The target is a DUF551 domain-containing protein from Pseudomonadota.

Target sequence: MSHLKDKLPKNWVLIQEEKESIFSNELKRELILGHVLFDKKAVAIARKEGEDDILFFFENQEDQYAEVHLTWNHETNPIWPSTLLFRSFNDWKKTIEDDDSE

Starting nanobody (VHH), numbered sequentially along the chain: EVQLVESGGRLVRTGGSLRLSCAASGYTFRRYEMGWFRQAPGKEREVVAAISPNGLQTWYADSVKGRFTISRDNAKNTVYLQMNSLKPEDTAVYYCARADHSRNSPDMGERFDYWGQGTQVTVSS

Co-folded model of the target and the binder:
Amino acid sequence: MSHLKDKLPKNWVLIQEEKESIFSNELKRELILGHVLFDKKAVAIARKEGEDDILFFFENQEDQYAEVHLTWNHETNPIWPSTLLFRSFNDWKKTIEDDDSE
Amino acid sequence: EVQLVESGGRLVRTGGSLRLSCAASGYTFRRYEMGWFRQAPGKEREVVAAISPNGLQTWYADSVKGRFTISRDNAKNTVYLQMNSLKPEDTAVYYCARADHSRNSPDMGERFDYWGQGTQVTVSS
Repeated sequence: MSHLKDKLPKNWVLIQEEKESIFSNELKRELILGHVLFDKKAVAIARKEGEDDILFFFENQEDQYAEVHLTWNHETNPIWPSTLLFRSFNDWKKTIEDDDSE
Repeated sequence: EVQLVESGGRLVRTGGSLRLSCAASGYTFRRYEMGWFRQAPGKEREVVAAISPNGLQTWYADSVKGRFTISRDNAKNTVYLQMNSLKPEDTAVYYCARADHSRNSPDMGERFDYWGQGTQVTVSS
């Protein structure tokens, strides 16, 4: 976990341990049955500065990372919050770097 | 600039099938929810299907559940609508749409802010 701070893409920062539960609890609050992340144990890792995009880690699944655009609403439709899944940290980082080059 | 170009609309018989495609450009397609809307003559545009960025969560209006399937191919920047068991009441201009992340409406249709030009689907008796 801590080794990831040196690997984060531009404009992404680690979430401080004291603040992690703010984001993981908010994710849980926004999820309803049918969402791909419903009832999964998430740990918030990093956030995009100035935005509601959060990288979450999941220990016991094939796609271990999810980038989520939190809405700060109690959602009623499992399409939201907007979620991208990644098998690894490096797969996620590569997509961020590709997106930034556009 | 964001561009959404629908294709595949045509005349089909009742009970027939049709697949619509939407080519997207000008934005990072894989990051956005996409939807299909339709507008019949004299009616308001209505959302008929929506799909999450990862393609794993879908939503359908009651009038099309079990008959329509939305899908996407993020490698091709394309969203699809497979329409089966078509009825005359499905006759409409069909629009591809992209979600606007600044919108947090509980109304599904109000979450979308960009539409293409549309493709005409006509279902004959």

Every structure and binding effect described here is a computational prediction, not a measurement.

## Candidate 1: Arg31Leu

Arg31Leu is predicted to be an affinity-reducing replacement. In the starting design, our first incumbent, Arg31 of CDR1 forms salt bridges with target Glu67 and Asp99 and rests against Leu84. Leucine cannot pair with acidic side chains, which probably explains the loss, although the variant's placement is too uncertain to read its contacts. Arg31 stays.

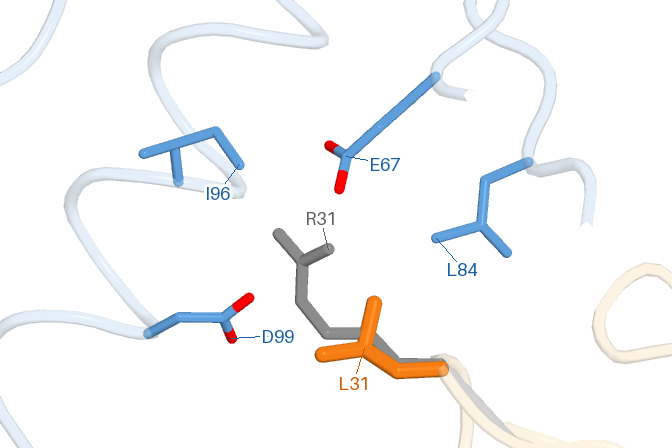
Arg31Leu near target Glu67, Leu84 and Asp99, with the old side chain gray, the new one orange and target residues blue. Here and below, any dashes link polar atoms that lie close in one sampled model; the description keeps to bonds found in a majority of the models.

## Candidate 2: Ala50Lys + Ser52Arg + Pro53Gly

For predicted binding, Ala50Lys + Ser52Arg + Pro53Gly is strongly detrimental. In the incumbent's CDR2, Ala50 and Ser52 graze target Ile79, and Pro53 grazes target Ser82, Thr83 and Leu84. No reliable complex emerges for the variant. Long cationic side chains may crowd Ile79, and glycine may loosen the loop, but these effects cannot be separated. The incumbent stands.

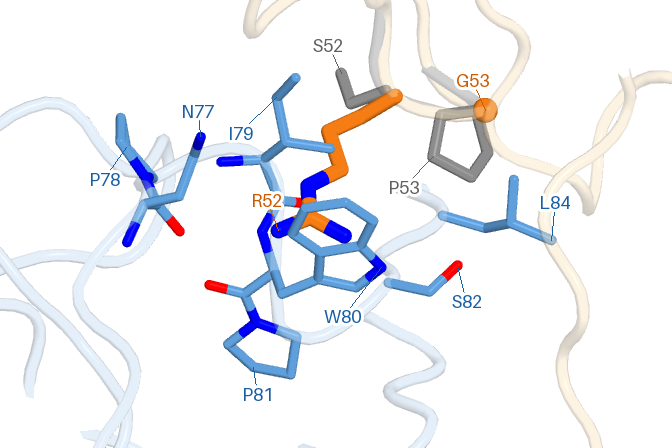
Ser52Arg + Pro53Gly overlaid on the incumbent's pose, near target Ile79, Trp80, Ser82 and Leu84.

## Candidate 3: Glu33Asn + Gln57Thr

With Glu33Asn + Gln57Thr, modelled binding holds steady. In CDR1, Glu33 lies against target Ile79 and Trp80 and hydrogen-bonds to Trp80 and Ser82. Asparagine gives up Trp80, keeps the other contacts and bonds to the Ile79 backbone. In CDR2, the shorter Thr57 retains target Pro78 and Ile79 but loses His35 and Val36, while binder Thr28 gains contact with target Asp99. Gains and losses seem to cancel, and neither replacement is kept.

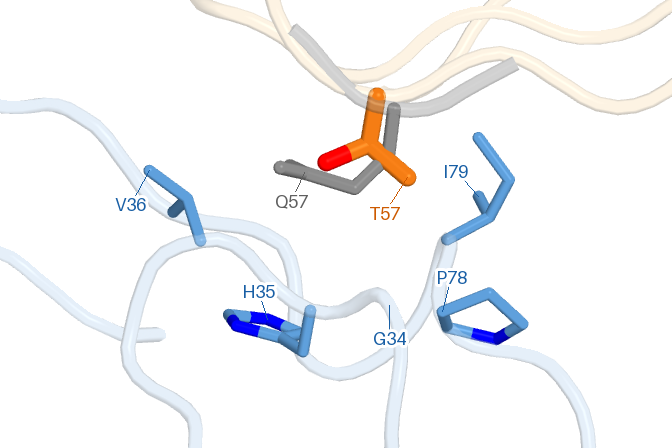
Gln57Thr beside target His35, Val36, Pro78 and Ile79.

## Candidate 4: Arg30Tyr

Arg30Tyr is an affinity-enhancing replacement in the computed complex. Arg30 in CDR1 leans on target Thr95 and forms a salt bridge with Asp99, whereas tyrosine only brushes Leu84 and Thr95, so the local contacts do not explain the gain.

The interface may instead settle differently. Binder Pro53 now meets target Leu84, binder Asn104 meets target Thr71, and binder His101 gains a backbone hydrogen bond with target His69, although Glu33 loses its bond to target Trp80. This candidate becomes the incumbent.

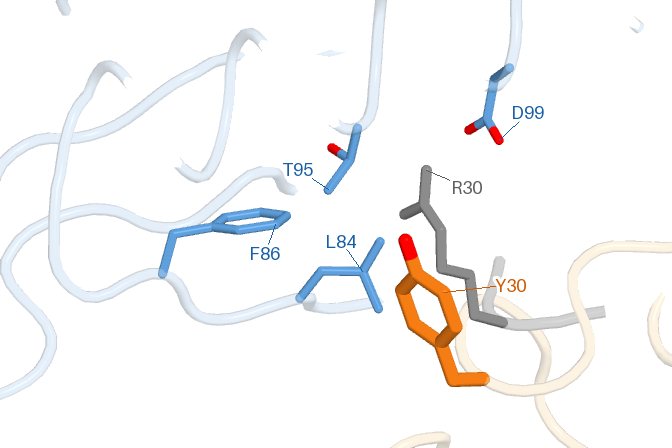
Arg30Tyr among target Leu84, Phe86, Thr95 and Asp99.

## Candidate 5: Glu33Pro + His101Phe

As far as predicted binding goes, Glu33Pro + His101Phe is beneficial. Proline keeps glutamate's contact with target Ile79, Trp80 and Ser82, without the hydrogen bond to Ser82. In CDR3, phenylalanine trades histidine's hydrogen bonds with target His69 and Ser82 for close contact with both and with Trp80. Binder Tyr30 also settles onto target Leu84 and Thr95 and bonds to Asp99, while binder Asn104 leaves target Thr71.

Nonpolar rings plausibly suit the surface around Trp80 better than polar groups, which are costly to remove from water. Neither replacement can be credited alone, and both are carried forward.

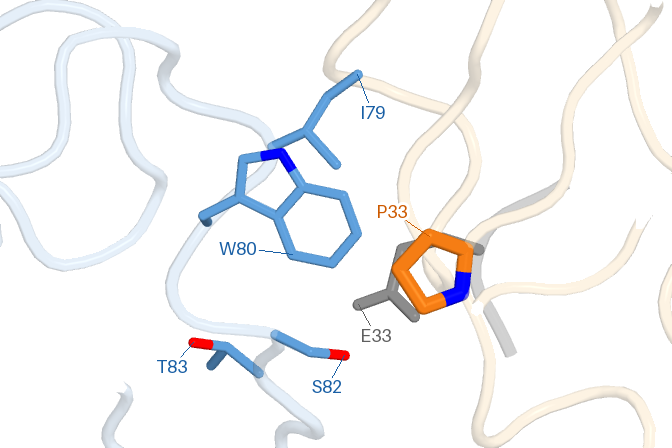
Glu33Pro facing target Ile79, Trp80, Ser82 and Thr83.

## Candidate 6: Pro33Tyr + Ala99Phe

With Pro33Tyr + Ala99Phe, predicted binding drops sharply. Pro33 and the CDR3 residue Ala99 are both compact, and both already sit against target Trp80. Large aromatic rings probably overfill this space, though the variant cannot be positioned with enough confidence to show it. The incumbent is unchanged.

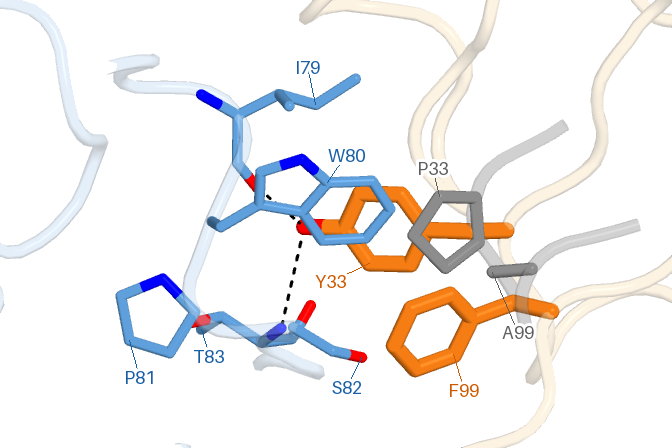
Pro33Tyr + Ala99Phe beside the target stretch from Ile79 to Thr83.

## Candidate 7: Pro33Leu + Gln57Ser + Arg111Leu

The Pro33Leu + Gln57Ser + Arg111Leu variant is computed to be strongly affinity-reducing. In the incumbent, Pro33 and Gln57 both touch target Ile79, while Arg111 of CDR3 lies on target Trp80 and forms a salt bridge with Glu75. Leucine at 111 cannot supply that charge. This is one possible cause, but without a trustworthy bound structure the other replacements remain suspects too. None is kept.

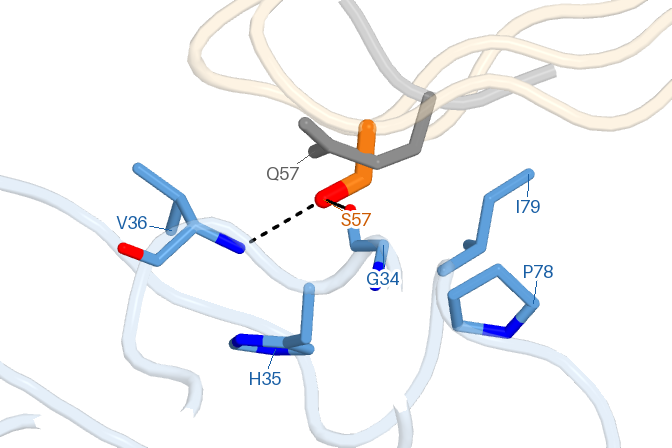
Gln57Ser near target His35, Val36, Pro78 and Ile79.

## Candidate 8: Ser52Gly

For modelled binding, Ser52Gly is neutral. Removing the serine side chain leaves only a faint contact with target Ile79. Binder Ala50 and Met108 now reach that residue, however, and binder Gln57 reaches target Val36, so the neighbours may compensate. The incumbent keeps Ser52.

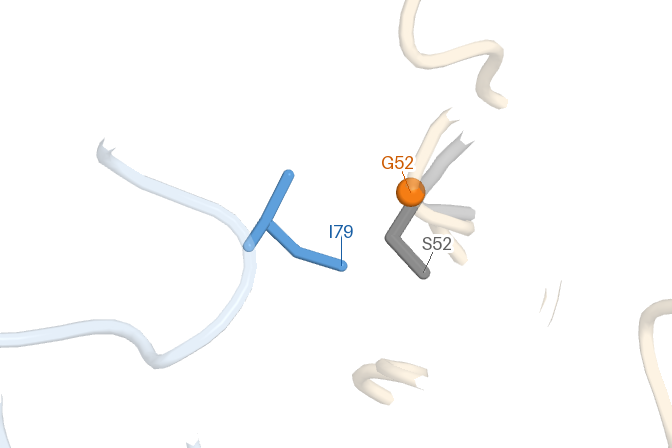
Ser52Gly next to target Ile79.

## Candidate 9: Ser52Trp + Arg111Ile

With Ser52Trp + Arg111Ile, computed binding falls steeply. Tryptophan puts a very large ring where serine fits against target Ile79, and isoleucine removes the charge that pairs with target Glu75. Either could be responsible, and no dependable binding geometry is available to decide. The incumbent stands.

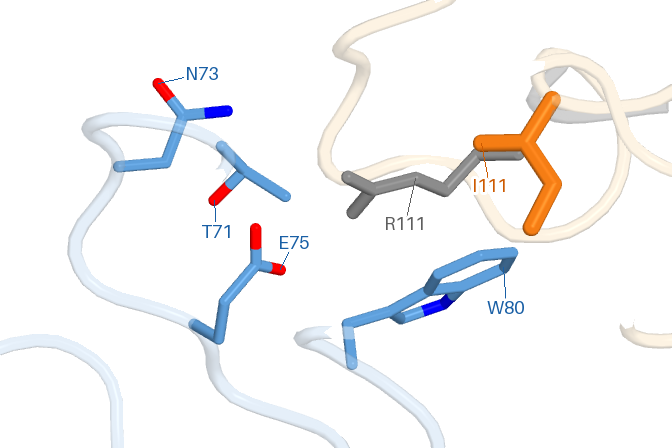
Arg111Ile overlaid on the incumbent's pose, near target Thr71, Asn73, Glu75 and Trp80.

## Candidate 10: Thr28Ala + Asn54Thr + Gln57Glu

Thr28Ala + Asn54Thr + Gln57Glu is predicted to be an affinity-enhancing change. In CDR2, Asn54 only skims target Val36, whereas threonine, with its methyl group, rests on Leu85. Glu57 keeps glutamine's contacts with target Pro78 and Ile79, adds His35 and hydrogen-bonds to the Val36 backbone, a natural role for a carboxylate. Binder Leu56 also meets Val36.

In CDR1, Ala28 largely gives up threonine's contact with target Asp99, while binder Tyr30 draws closer to that residue. A better-seated CDR2 is a reasonable explanation, though no replacement is isolated. All three enter the incumbent.

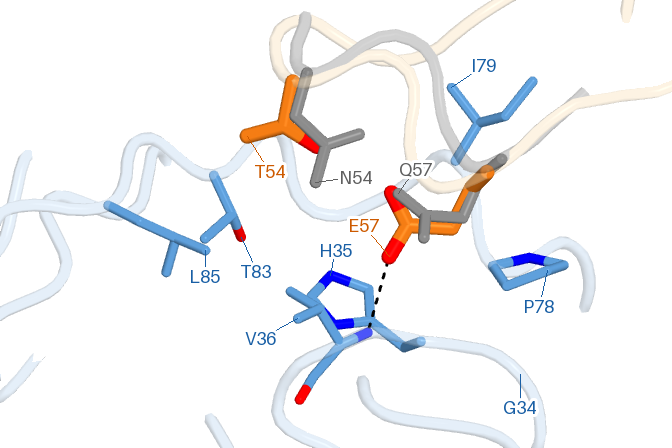
Asn54Thr + Gln57Glu with target His35, Val36, Pro78, Ile79 and Leu85.

## Candidate 11: Arg111Tyr

As far as predicted binding goes, Arg111Tyr is highly detrimental. Tyrosine still lies against target Trp80, but the salt bridge to Glu75 disappears, and binder Phe112 loses its own contact with Trp80. Covering the tryptophan is apparently not enough, and position 111 seems to need a positive charge as well. Arg111 stays.

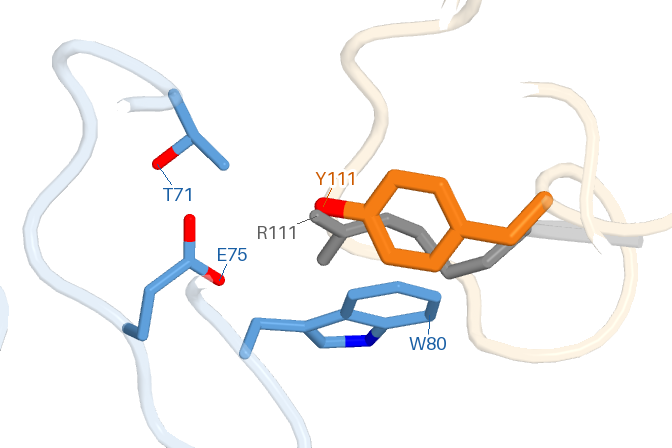
Arg111Tyr beside target Thr71, Glu75 and Trp80.

## Candidate 12: Phe101Leu

With Phe101Leu, expected binding stays about level. Leucine retains contact with target His69 but not Trp80 or Ser82, and binder Phe112 also slips off Trp80. These losses do not explain an unchanged outcome; perhaps a hydrophobic side chain against His69 supplies most of what this position offers. The incumbent keeps Phe101.

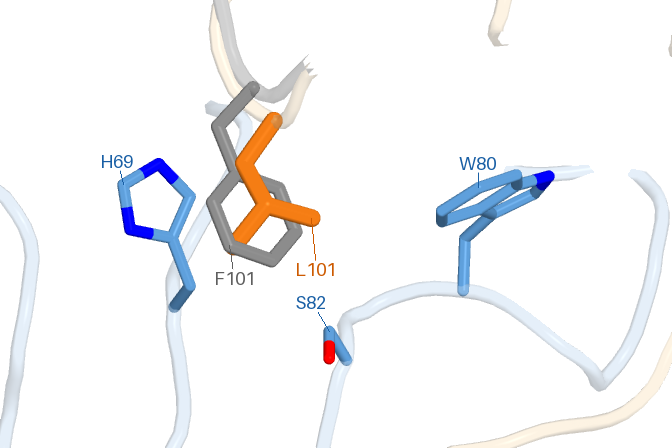
Phe101Leu facing target His69, Trp80 and Ser82.

## Candidate 13: Ser52His

Ser52His is a strongly affinity-reducing replacement in the modelled complex. Histidine keeps serine's contact with target Ile79, reaches Thr83 and hydrogen-bonds to its backbone. Yet binder Pro53, Leu56 and Glu57 lose their respective contacts with target Leu84, Val36 and His35. The larger ring probably props CDR2 away from the surface, so a local gain comes at its neighbours' expense. Ser52 stays.

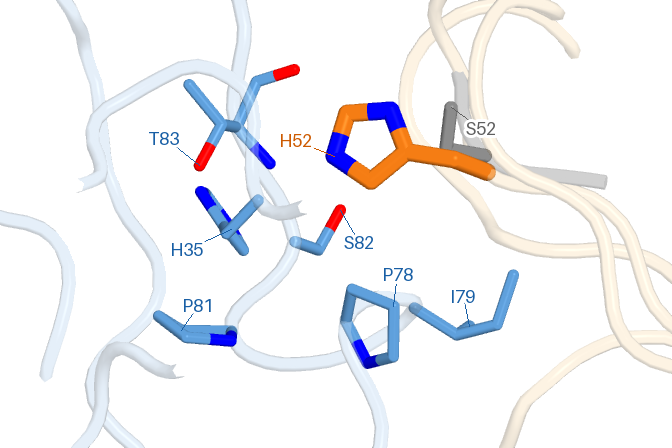
Ser52His among target His35, Pro78, Ile79 and Thr83.

## Candidate 14: Tyr30Thr + Ser52His

For computed binding, Tyr30Thr + Ser52His is severely detrimental. Thr30 loses tyrosine's contacts with target Thr95 and Asp99, including the hydrogen bond, and scarcely reaches Leu84. His52 again bonds to the backbone of target Thr83, while binder Pro53, Leu56 and Glu57 part from target Leu84, Val36 and Ile79, respectively. Since Ser52His alone is already very costly, the share due to Tyr30Thr is unclear. Neither is kept.

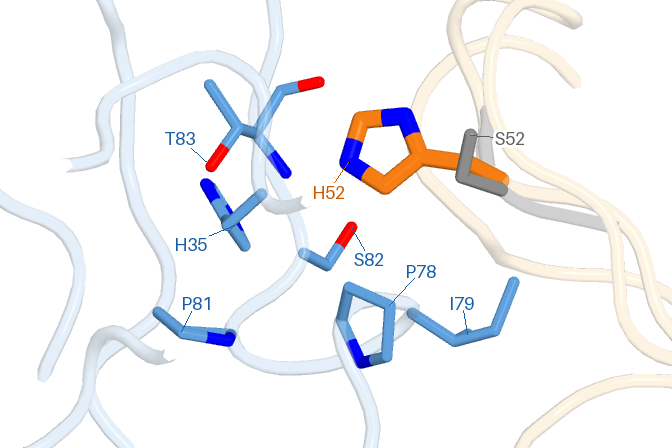
Ser52His near target Ile79, Pro81, Ser82 and Thr83.

## Candidate 15: Arg111Glu

With Arg111Glu, predicted binding drops a long way. The replacement puts a negative charge where arginine pairs with target Glu75 and covers Trp80. Repulsion is a likely contributor, although the variant has no credible placement to inspect. The result agrees with Arg111Tyr in pointing to the salt bridge, and the incumbent stands.

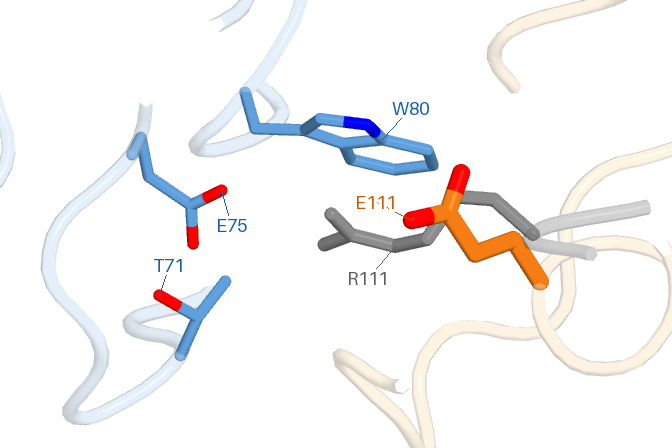
Arg111Glu near target Thr71, Glu75 and Trp80.

## Candidate 16: Thr54Asn + Glu57Gln + Asn104Gly

Thr54Asn + Glu57Gln + Asn104Gly is predicted to reduce affinity greatly. Restoring the original CDR2 residues removes position 54's contact with target Leu85 and position 57's contacts with target His35 and the Val36 backbone. Binder Pro53 and Leu56 also lift off target Leu84 and Val36. In CDR3, glycine loses asparagine's hydrogen bond to the backbone of target Thr71 and most of its contact with Asn73. Both loops may contribute, and the incumbent is retained.

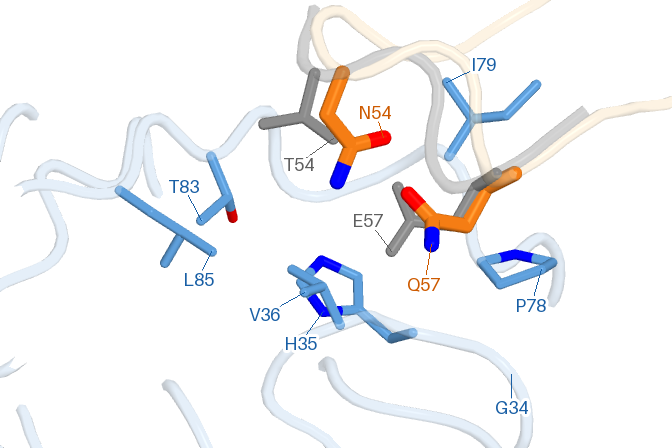
Thr54Asn + Glu57Gln with target His35, Val36, Pro78, Ile79 and Leu85.

## The resulting design

The best design overall is candidate 10, which carries Thr28Ala + Arg30Tyr + Glu33Pro + Asn54Thr + Gln57Glu + His101Phe and is predicted to bind far better than the starting nanobody.

Final sequence: EVQLVESGGRLVRTGGSLRLSCAASGYAFYRYPMGWFRQAPGKEREVVAAISPTGLETWYADSVKGRFTISRDNAKNTVYLQMNSLKPEDTAVYYCARADFSRNSPDMGERFDYWGQGTQVTVSS

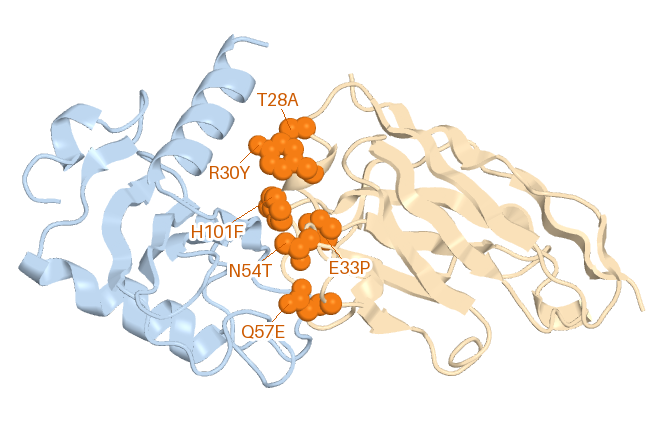
The whole final complex, with the target pale blue, the binder pale orange and side chains that differ from the start as orange spheres.

The predictions favor a close, largely nonpolar fit around target Ile79 and Trp80. The binder supplies it with compact Pro33 and Ala99, together with Phe112 and a hydrophobic residue at 101, where leucine does about as well as phenylalanine. Arginines at 31 and 111 face the target's acids, the first pairing with Glu67 and Asp99 and the second with Glu75. Single replacements support keeping both, and also favor tyrosine over arginine at 30.

In CDR2, the predictions favor a small residue at 52, either serine or glycine. Thr54 against target Leu85 and Glu57 at the target's Val36 backbone are favored as part of a group, and the evidence for Asn104 in CDR3 likewise comes from a combined change. The changes to avoid are loss of the positive charge at 31 or 111, bulk at 52, and large aromatic rings at 33 and 99 together.